The target was an RCK C-terminal domain-containing protein from Actinomycetota.

Target sequence: MADDGDDAHRELRRVVDRLRSMPLTRLGLHAVAARVLAQDLADRGADLAGHQRYVVPDVGDAAVGDQVAVTGRDLLVLTGPGDTQWLAGRLRDFRLDL

Starting nanobody, numbered sequentially: QVQLVESGGGLVQAGGSLRLSCVVSGSISSRTVMGWYRQAPGKQRELVAAITSGGNAYYVDSVKGRFTISKDNAKKTVYLQMNSLKPEDTADYFCNLDIGEDGGGEVWGQGTQVTVSS

The two are predicted to dock like this:
């Protein structure tokens, strides 16, 4: 059964797909902003889980799509289906510059 | 049809400052992301700073606290204020735009040389 109407899942998929498909030269303008996004998602997830925040490591521009994917999916699990507006908005704001 | 012209490069002593300008000619959307790259001899071109359409600035670690990217939308100009310059900042500096998916991606300028002497 598809997640009905969950804008955050759709926005996450769109962001991750675009980051993974960009040529590396174009990705360069967005890579630092994408790592900041992944860090924001990781921080929110750690806070909701009651865990200490950690630094999302810089392992190269090519990894930023995967980093957003992992941190975003973890946060979706913690947030639950009815409380995803912050995540959807954060992802949408980032996606609109891609 | 979109063209970028960089200026402001030159020779400066370590510890000095320079301000680079990049003037955009042609039509660009309000969703354009802009940035500066640099390339030292024998090295790959690397990002220095980027500024989003909304004005959020991002920097690589090696220039944080020393360089400031800004833009003036009315003048269609992107700036890079470079302070506390080091010899390792010596490079050709290139302005770059991402004009979105429909525009074919990226536009580059010809570059402006920055040389920092010790």

All structures and effects on binding reported here were computed, not measured.

## Mutant 1: G54D and E106N

Binder G54 in CDR2 had no stable target contact, while E106 in CDR3 packed against and hydrogen-bonded to target T25. The mutations were expected to weaken the complex greatly, and the parent sequence was kept. No reliable binding mode emerged. Added negative charge near target D97 may have been unfavorable.

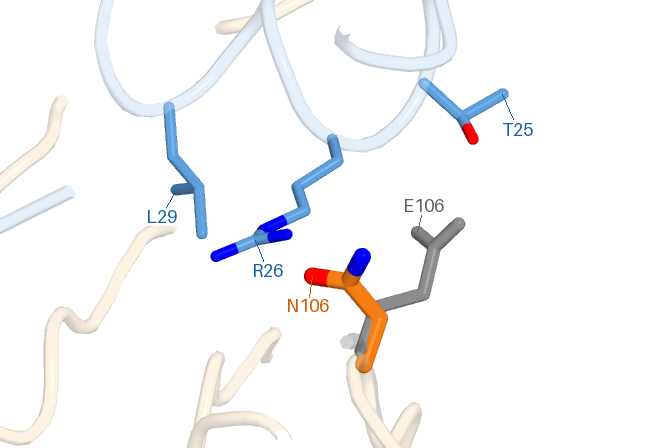
E106N near target T25, R26 and L29, overlaid on the parent's pose, with the old side chain gray, the new one orange and target residues blue. Throughout, dashed lines are the polar contacts of just the one model drawn; the description keeps to bonds found in a majority of the models.

## Mutant 2: V33S and E106T

Binder V33 in CDR1 packed against target H30 and D97, and E106 contacted target T25. Predicted engagement of the target intensified, and this mutant became the parent sequence. S33 only grazed target L29, H30 and D97, while T106 packed against target R26. A small polar residue may suit the surroundings of D97, although the two contributions could not be separated.

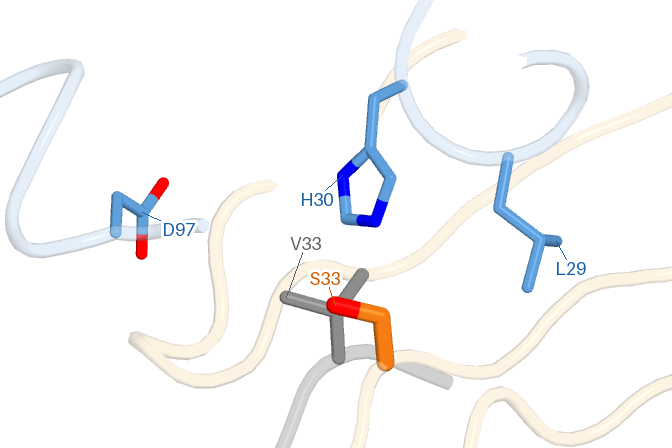
V33S with target L29, H30 and D97.

## Mutant 3: T52P and G54S

In CDR2, binder T52 packed against and hydrogen-bonded to target D97, which also bonded to the G54 backbone. The mutations sharply weakened predicted binding and were discarded. The complex could not be modelled confidently. Proline lacks both a hydroxyl and a backbone NH, so it plausibly disrupted the bonding around D97.

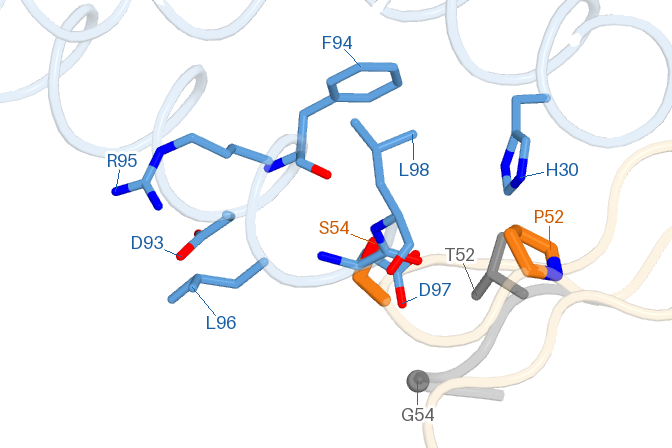
T52P and G54S near target H30 and D93 through L98, overlaid on the parent's pose.

## Mutant 4: N56R and I99D

Binder N56 in CDR2 hydrogen-bonded to target D97, whereas I99 in CDR3 had no persistent contact. The model suggested higher affinity than before, and both mutations were carried forward. The D99 backbone bonded to target R26, possibly helped by their opposite charges. This came despite binder R56 and R31 approaching the like-charged target R90 and R18, respectively, and binder S53 losing a bond to the target L98 backbone.

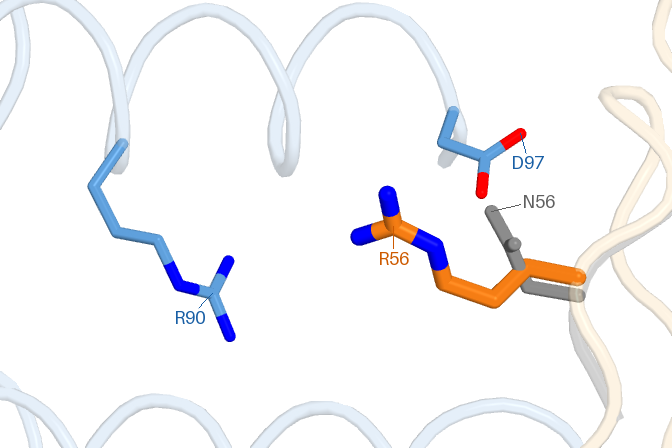
N56R with target R90 and D97.

## Mutant 5: D98S and D99G

Binder D98 packed against target R26, formed a salt bridge with it and hydrogen-bonded to target H30; the D99 backbone also bound R26. Upon mutation, the complex was predicted to form much less readily, so the parent sequence stood. The nanobody had no dependable placement, probably because both carboxylates near R26 were gone.

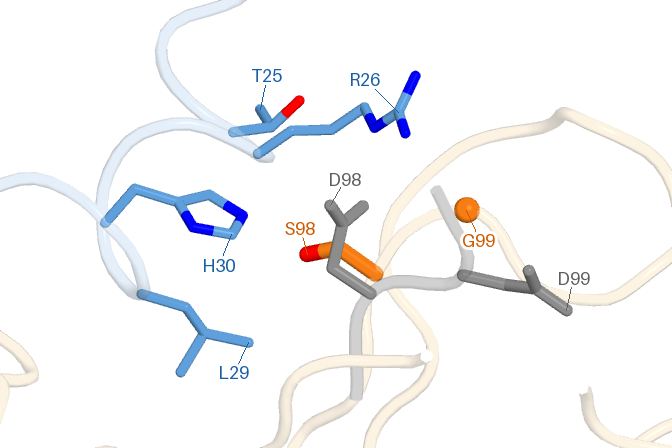
D98S and D99G near target T25, R26, L29 and H30, overlaid on the parent's pose.

## Mutant 6: A50W and Y59I

In CDR2, binder A50 packed against target L29, and Y59 brushed target V32. The pair was expected to weaken the complex substantially and was not retained. The nanobody adopted a different orientation, with W50 against target R26 and L29 and I59 making no lasting contact. Tryptophan was probably too large for the space alanine had filled.

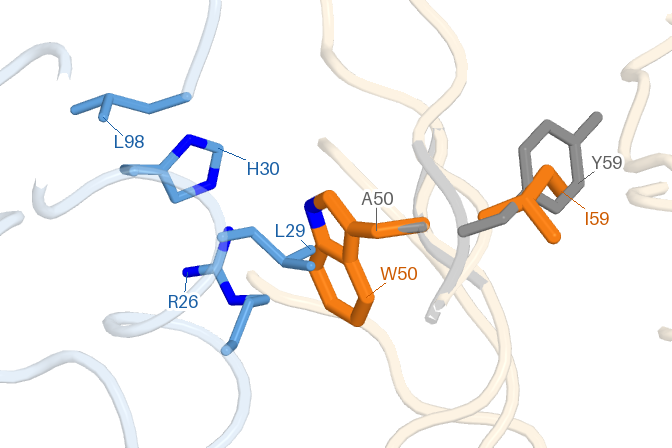
A50W and Y59I with target R26, L29, H30 and L98, the parent overlaid on the new pose.

## Mutant 7: R31N and S53N

Binder R31 in CDR1 bonded to the target L98 backbone and lay near target R18. Binder S53 in CDR2 lightly touched target L96 and D97. Modelled engagement waned markedly, and the parent sequence was kept. No convincing complex was obtained. Asparagine may have crowded position 53, though neither mutation was tested alone.

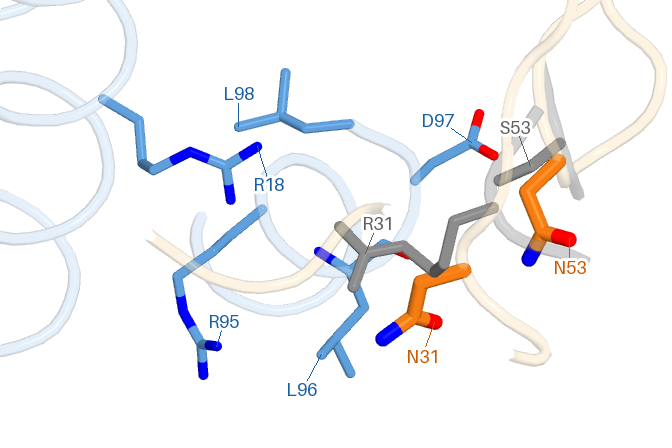
R31N and S53N with target R18 and R95 through L98.

## Mutant 8: R31Q and G54K

Binder R31 bonded to target L98 close to target R18, and the G54 backbone bonded to target D97. The mutations left predicted binding about as it was and were not adopted. Q31 only skimmed L98. K54 kept the backbone bond and packed against target L96 and D97, while binder R56 gained a salt bridge to target D93. These gains may have offset the lost R31 bond.

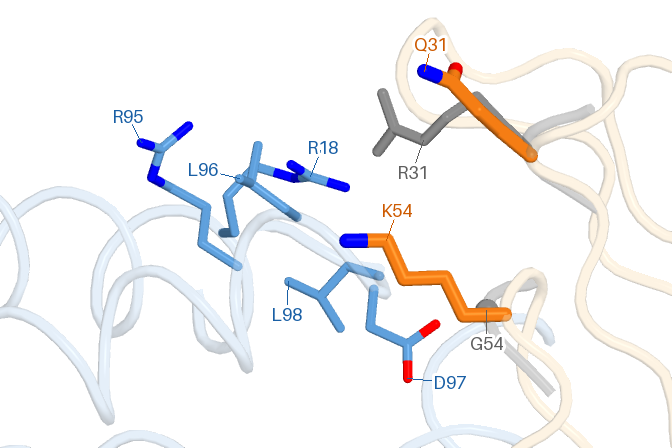
R31Q and G54K with target R18 and R95 through L98.

## Mutant 9: S53D and G104L

Binder S53 made slight contact with target L96 and D97, as did G104 in CDR3 with target R26. The model put affinity far lower than before, and the parent sequence remained. The binding mode was unresolved. Aspartate could have repelled D97, and leucine could have restricted a loop that needed glycine's flexibility.

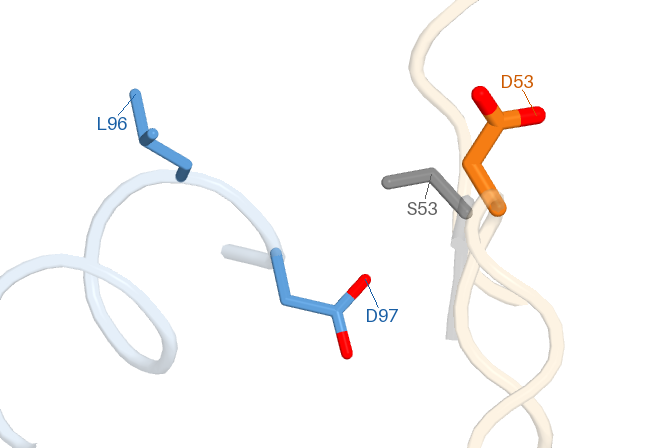
S53D near target L96 and D97, overlaid on the parent's pose.

## Mutant 10: G35F and D99W

Binder G35 in CDR1 grazed target L29, and the D99 backbone bonded to target R26. With these mutations, the complex was predicted to form far less readily, and both were dropped. No trustworthy arrangement was found. Phenylalanine may have occupied space needed by L29, while tryptophan removed a negative charge near R26.

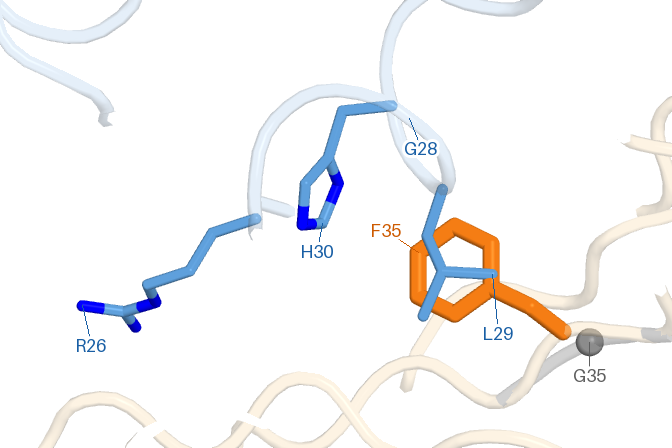
G35F near target R26, G28, L29 and H30, overlaid on the parent's pose.

## Mutant 11: G54S and D102S

Binder G54 bound target D97 through its backbone, and D102 in CDR3 had no stable contact. The mutations were expected to strengthen the complex and entered the parent sequence. S54 kept the backbone bond and added a side-chain bond to D97, and binder S33 gained a bond to the D97 backbone. S102 made no stable contact, so the added bonds were the likelier explanation. The result also pointed to T52P as the liability in mutant 3.

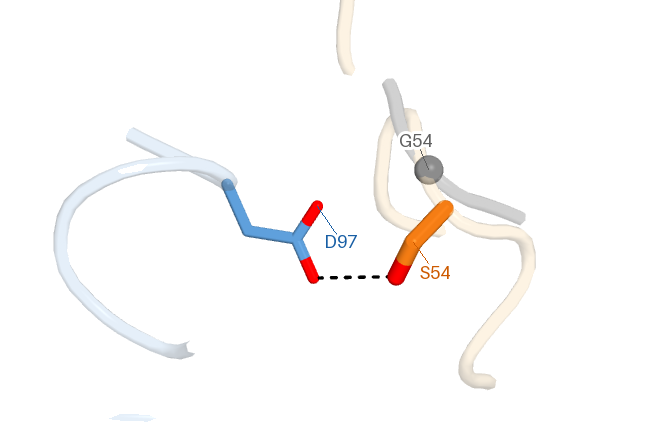
G54S with target D97.

## Mutant 12: R56S and G104D

Binder R56 lightly touched target D93 and D97, and G104 brushed target R26. Computed engagement fell steeply, leaving the parent sequence in place. S56 grazed only D97, and D104 had no persistent contact. These small contact changes did not explain the loss; reduced positive charge or altered CDR3 flexibility may have contributed.

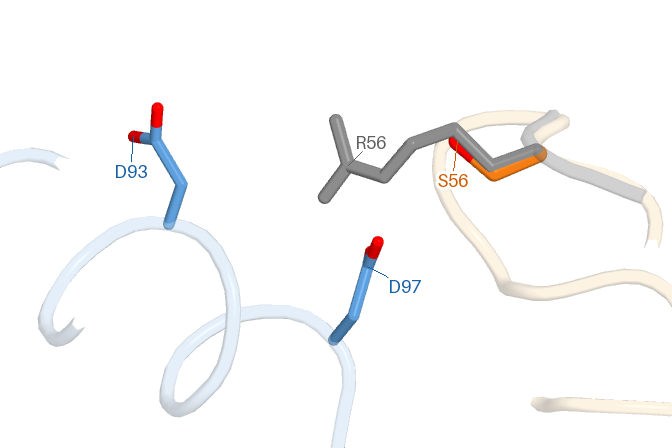
R56S with target D93 and D97.

## Mutant 13: R56K and L97I

Binder R56 lay at the edge of target D93 and D97, and binder L97 in CDR3 skimmed target L29. The mutations left predicted binding essentially as it was, and the parent sequence was retained. K56 and I97 kept the same light contacts, although binder D99 lost its backbone bond to target R26. Preserving charge and hydrophobicity, respectively, apparently sufficed.

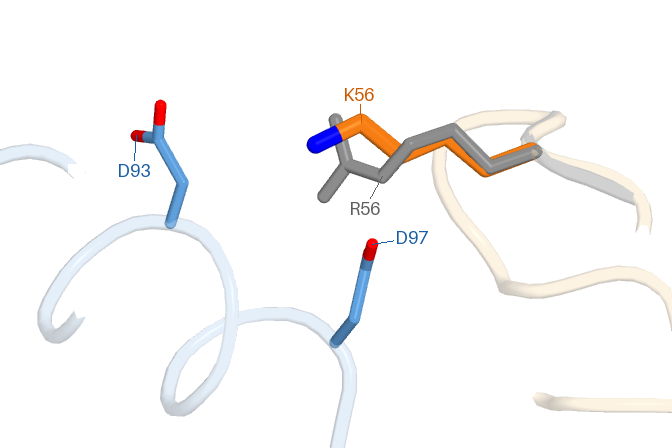
R56K with target D93 and D97.

## Mutant 14: S54A and R56Q

Binder S54 bonded to target D97 through backbone and side chain, and R56 brushed target D93 and D97. The model suggested much lower affinity, and the mutant was set aside. Its placement on the target was uncertain. Removing a hydroxyl and a positive charge together probably left this acidic patch poorly matched.

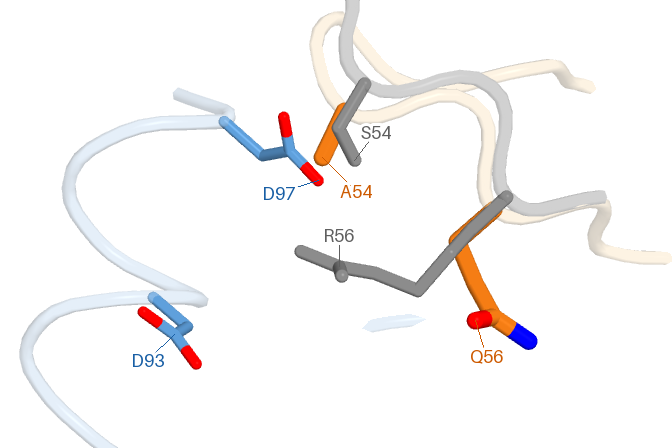
R56Q and S54A near target D93 and D97, overlaid on the parent's pose.

## Mutant 15: R56F and D98G

Binder R56 grazed target D93 and D97, while binder D98 engaged target R26 and H30. Upon mutation, the modelled complex formed much less readily, and the parent sequence stood. No reliable structure resulted. As in mutant 5, loss of the D98 salt bridge was a likely cause, though R56F also removed a charge.

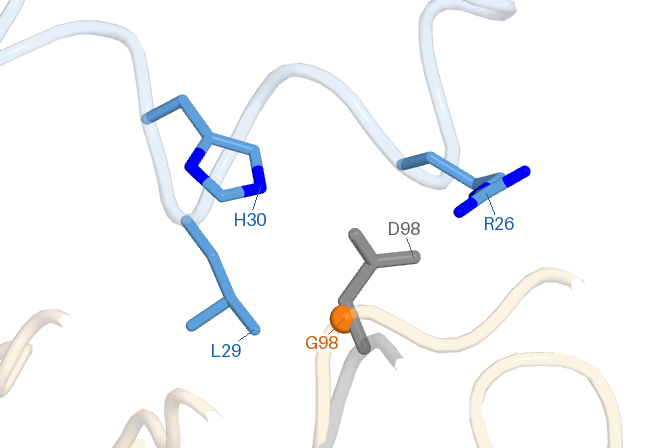
D98G near target R26, L29 and H30, overlaid on the parent's pose.

## Mutant 16: G35R and R56F

Binder G35 made marginal contact with target L29, as did R56 with target D93 and D97. The mutations were expected to weaken the complex severely and were discarded. The nanobody could not be placed with confidence. Arginine would have brought bulk and charge beside hydrophobic L29, and phenylalanine could not complement the aspartates.

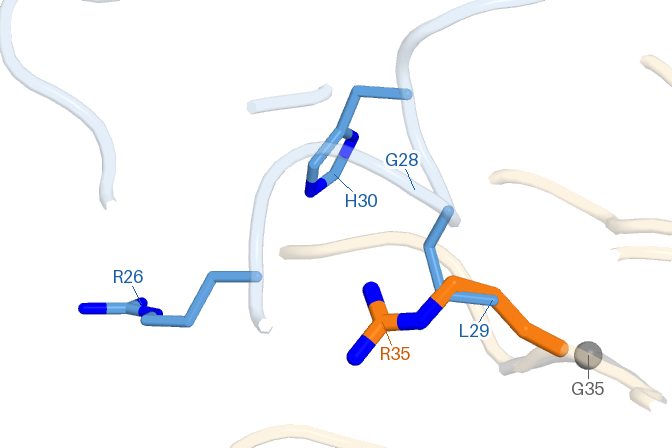
G35R near target R26, G28, L29 and H30, overlaid on the parent's pose.

## Mutant 17: G35A and L97K

Binder G35 and L97 both lightly touched target L29. Predicted engagement waned sharply, and the parent sequence was kept. No dependable binding mode appeared. Even a methyl group may have crowded position 35, but lysine beside L29 was also a plausible cause.

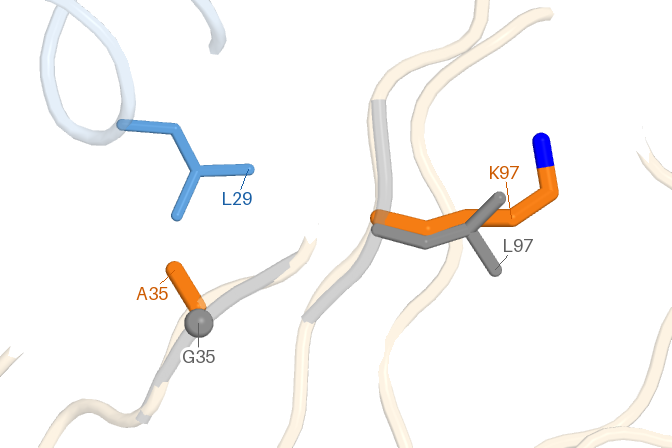
G35A and L97K near target L29, overlaid on the parent's pose.

## Mutant 18: T52V and Y58R

Binder T52 packed against and bonded to target D97, and Y58 in CDR2 rested on target V32, A33 and V36. The mutations greatly weakened predicted binding and were not kept. The complex was left poorly defined. Valine lacked threonine's hydroxyl, and arginine probably matched the nonpolar helical surface less well than an aromatic ring.

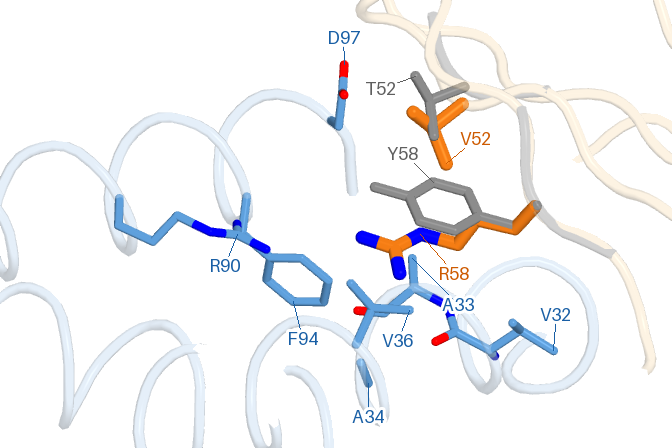
Y58R and T52V near target V32, A33, A34, V36, R90, F94 and D97, overlaid on the parent's pose.

## Final design and target preferences

The best design was mutant 11, carrying V33S, G54S, N56R, I99D, D102S and E106T. Its interface was modelled confidently, and its predicted binding was far stronger than that of the starting nanobody.

Final sequence: QVQLVESGGGLVQAGGSLRLSCVVSGSISSRTSMGWYRQAPGKQRELVAAITSSGRAYYVDSVKGRFTISKDNAKKTVYLQMNSLKPEDTADYFCNLDDGESGGGTVWGQGTQVTVSS

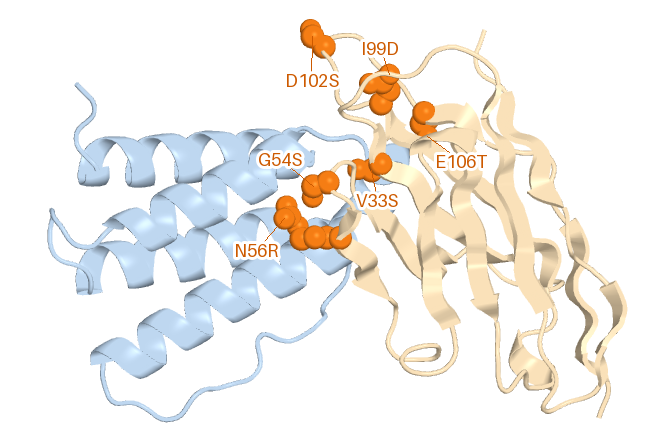
The final complex, with the target pale blue, the binder pale orange and side chains that differ from the start as orange spheres.

Because mutations came in pairs, individual preferences remained inferences. The predictions favored small hydroxyl side chains around target D97, supplied by binder S33, T52, S53 and S54, with arginine or lysine at binder position 56 near target D93 and D97. At target R26 and H30 they favored binder D98, with D99 and T106 adding contacts to R26.

Target L29 was best accommodated by binder framework residues Y37 and L47 together with A50 and N96, with glycine at position 35 and an aliphatic residue at 97. The nonpolar patch of target V32, A33 and V36 suited aromatic binder Y58.

The predictions disfavored extra bulk or charge beside target L29, acidic residues near target D97, and loss of the binder's T52 hydroxyl, D98 carboxylate, positive charge at 56 or glycine at 104.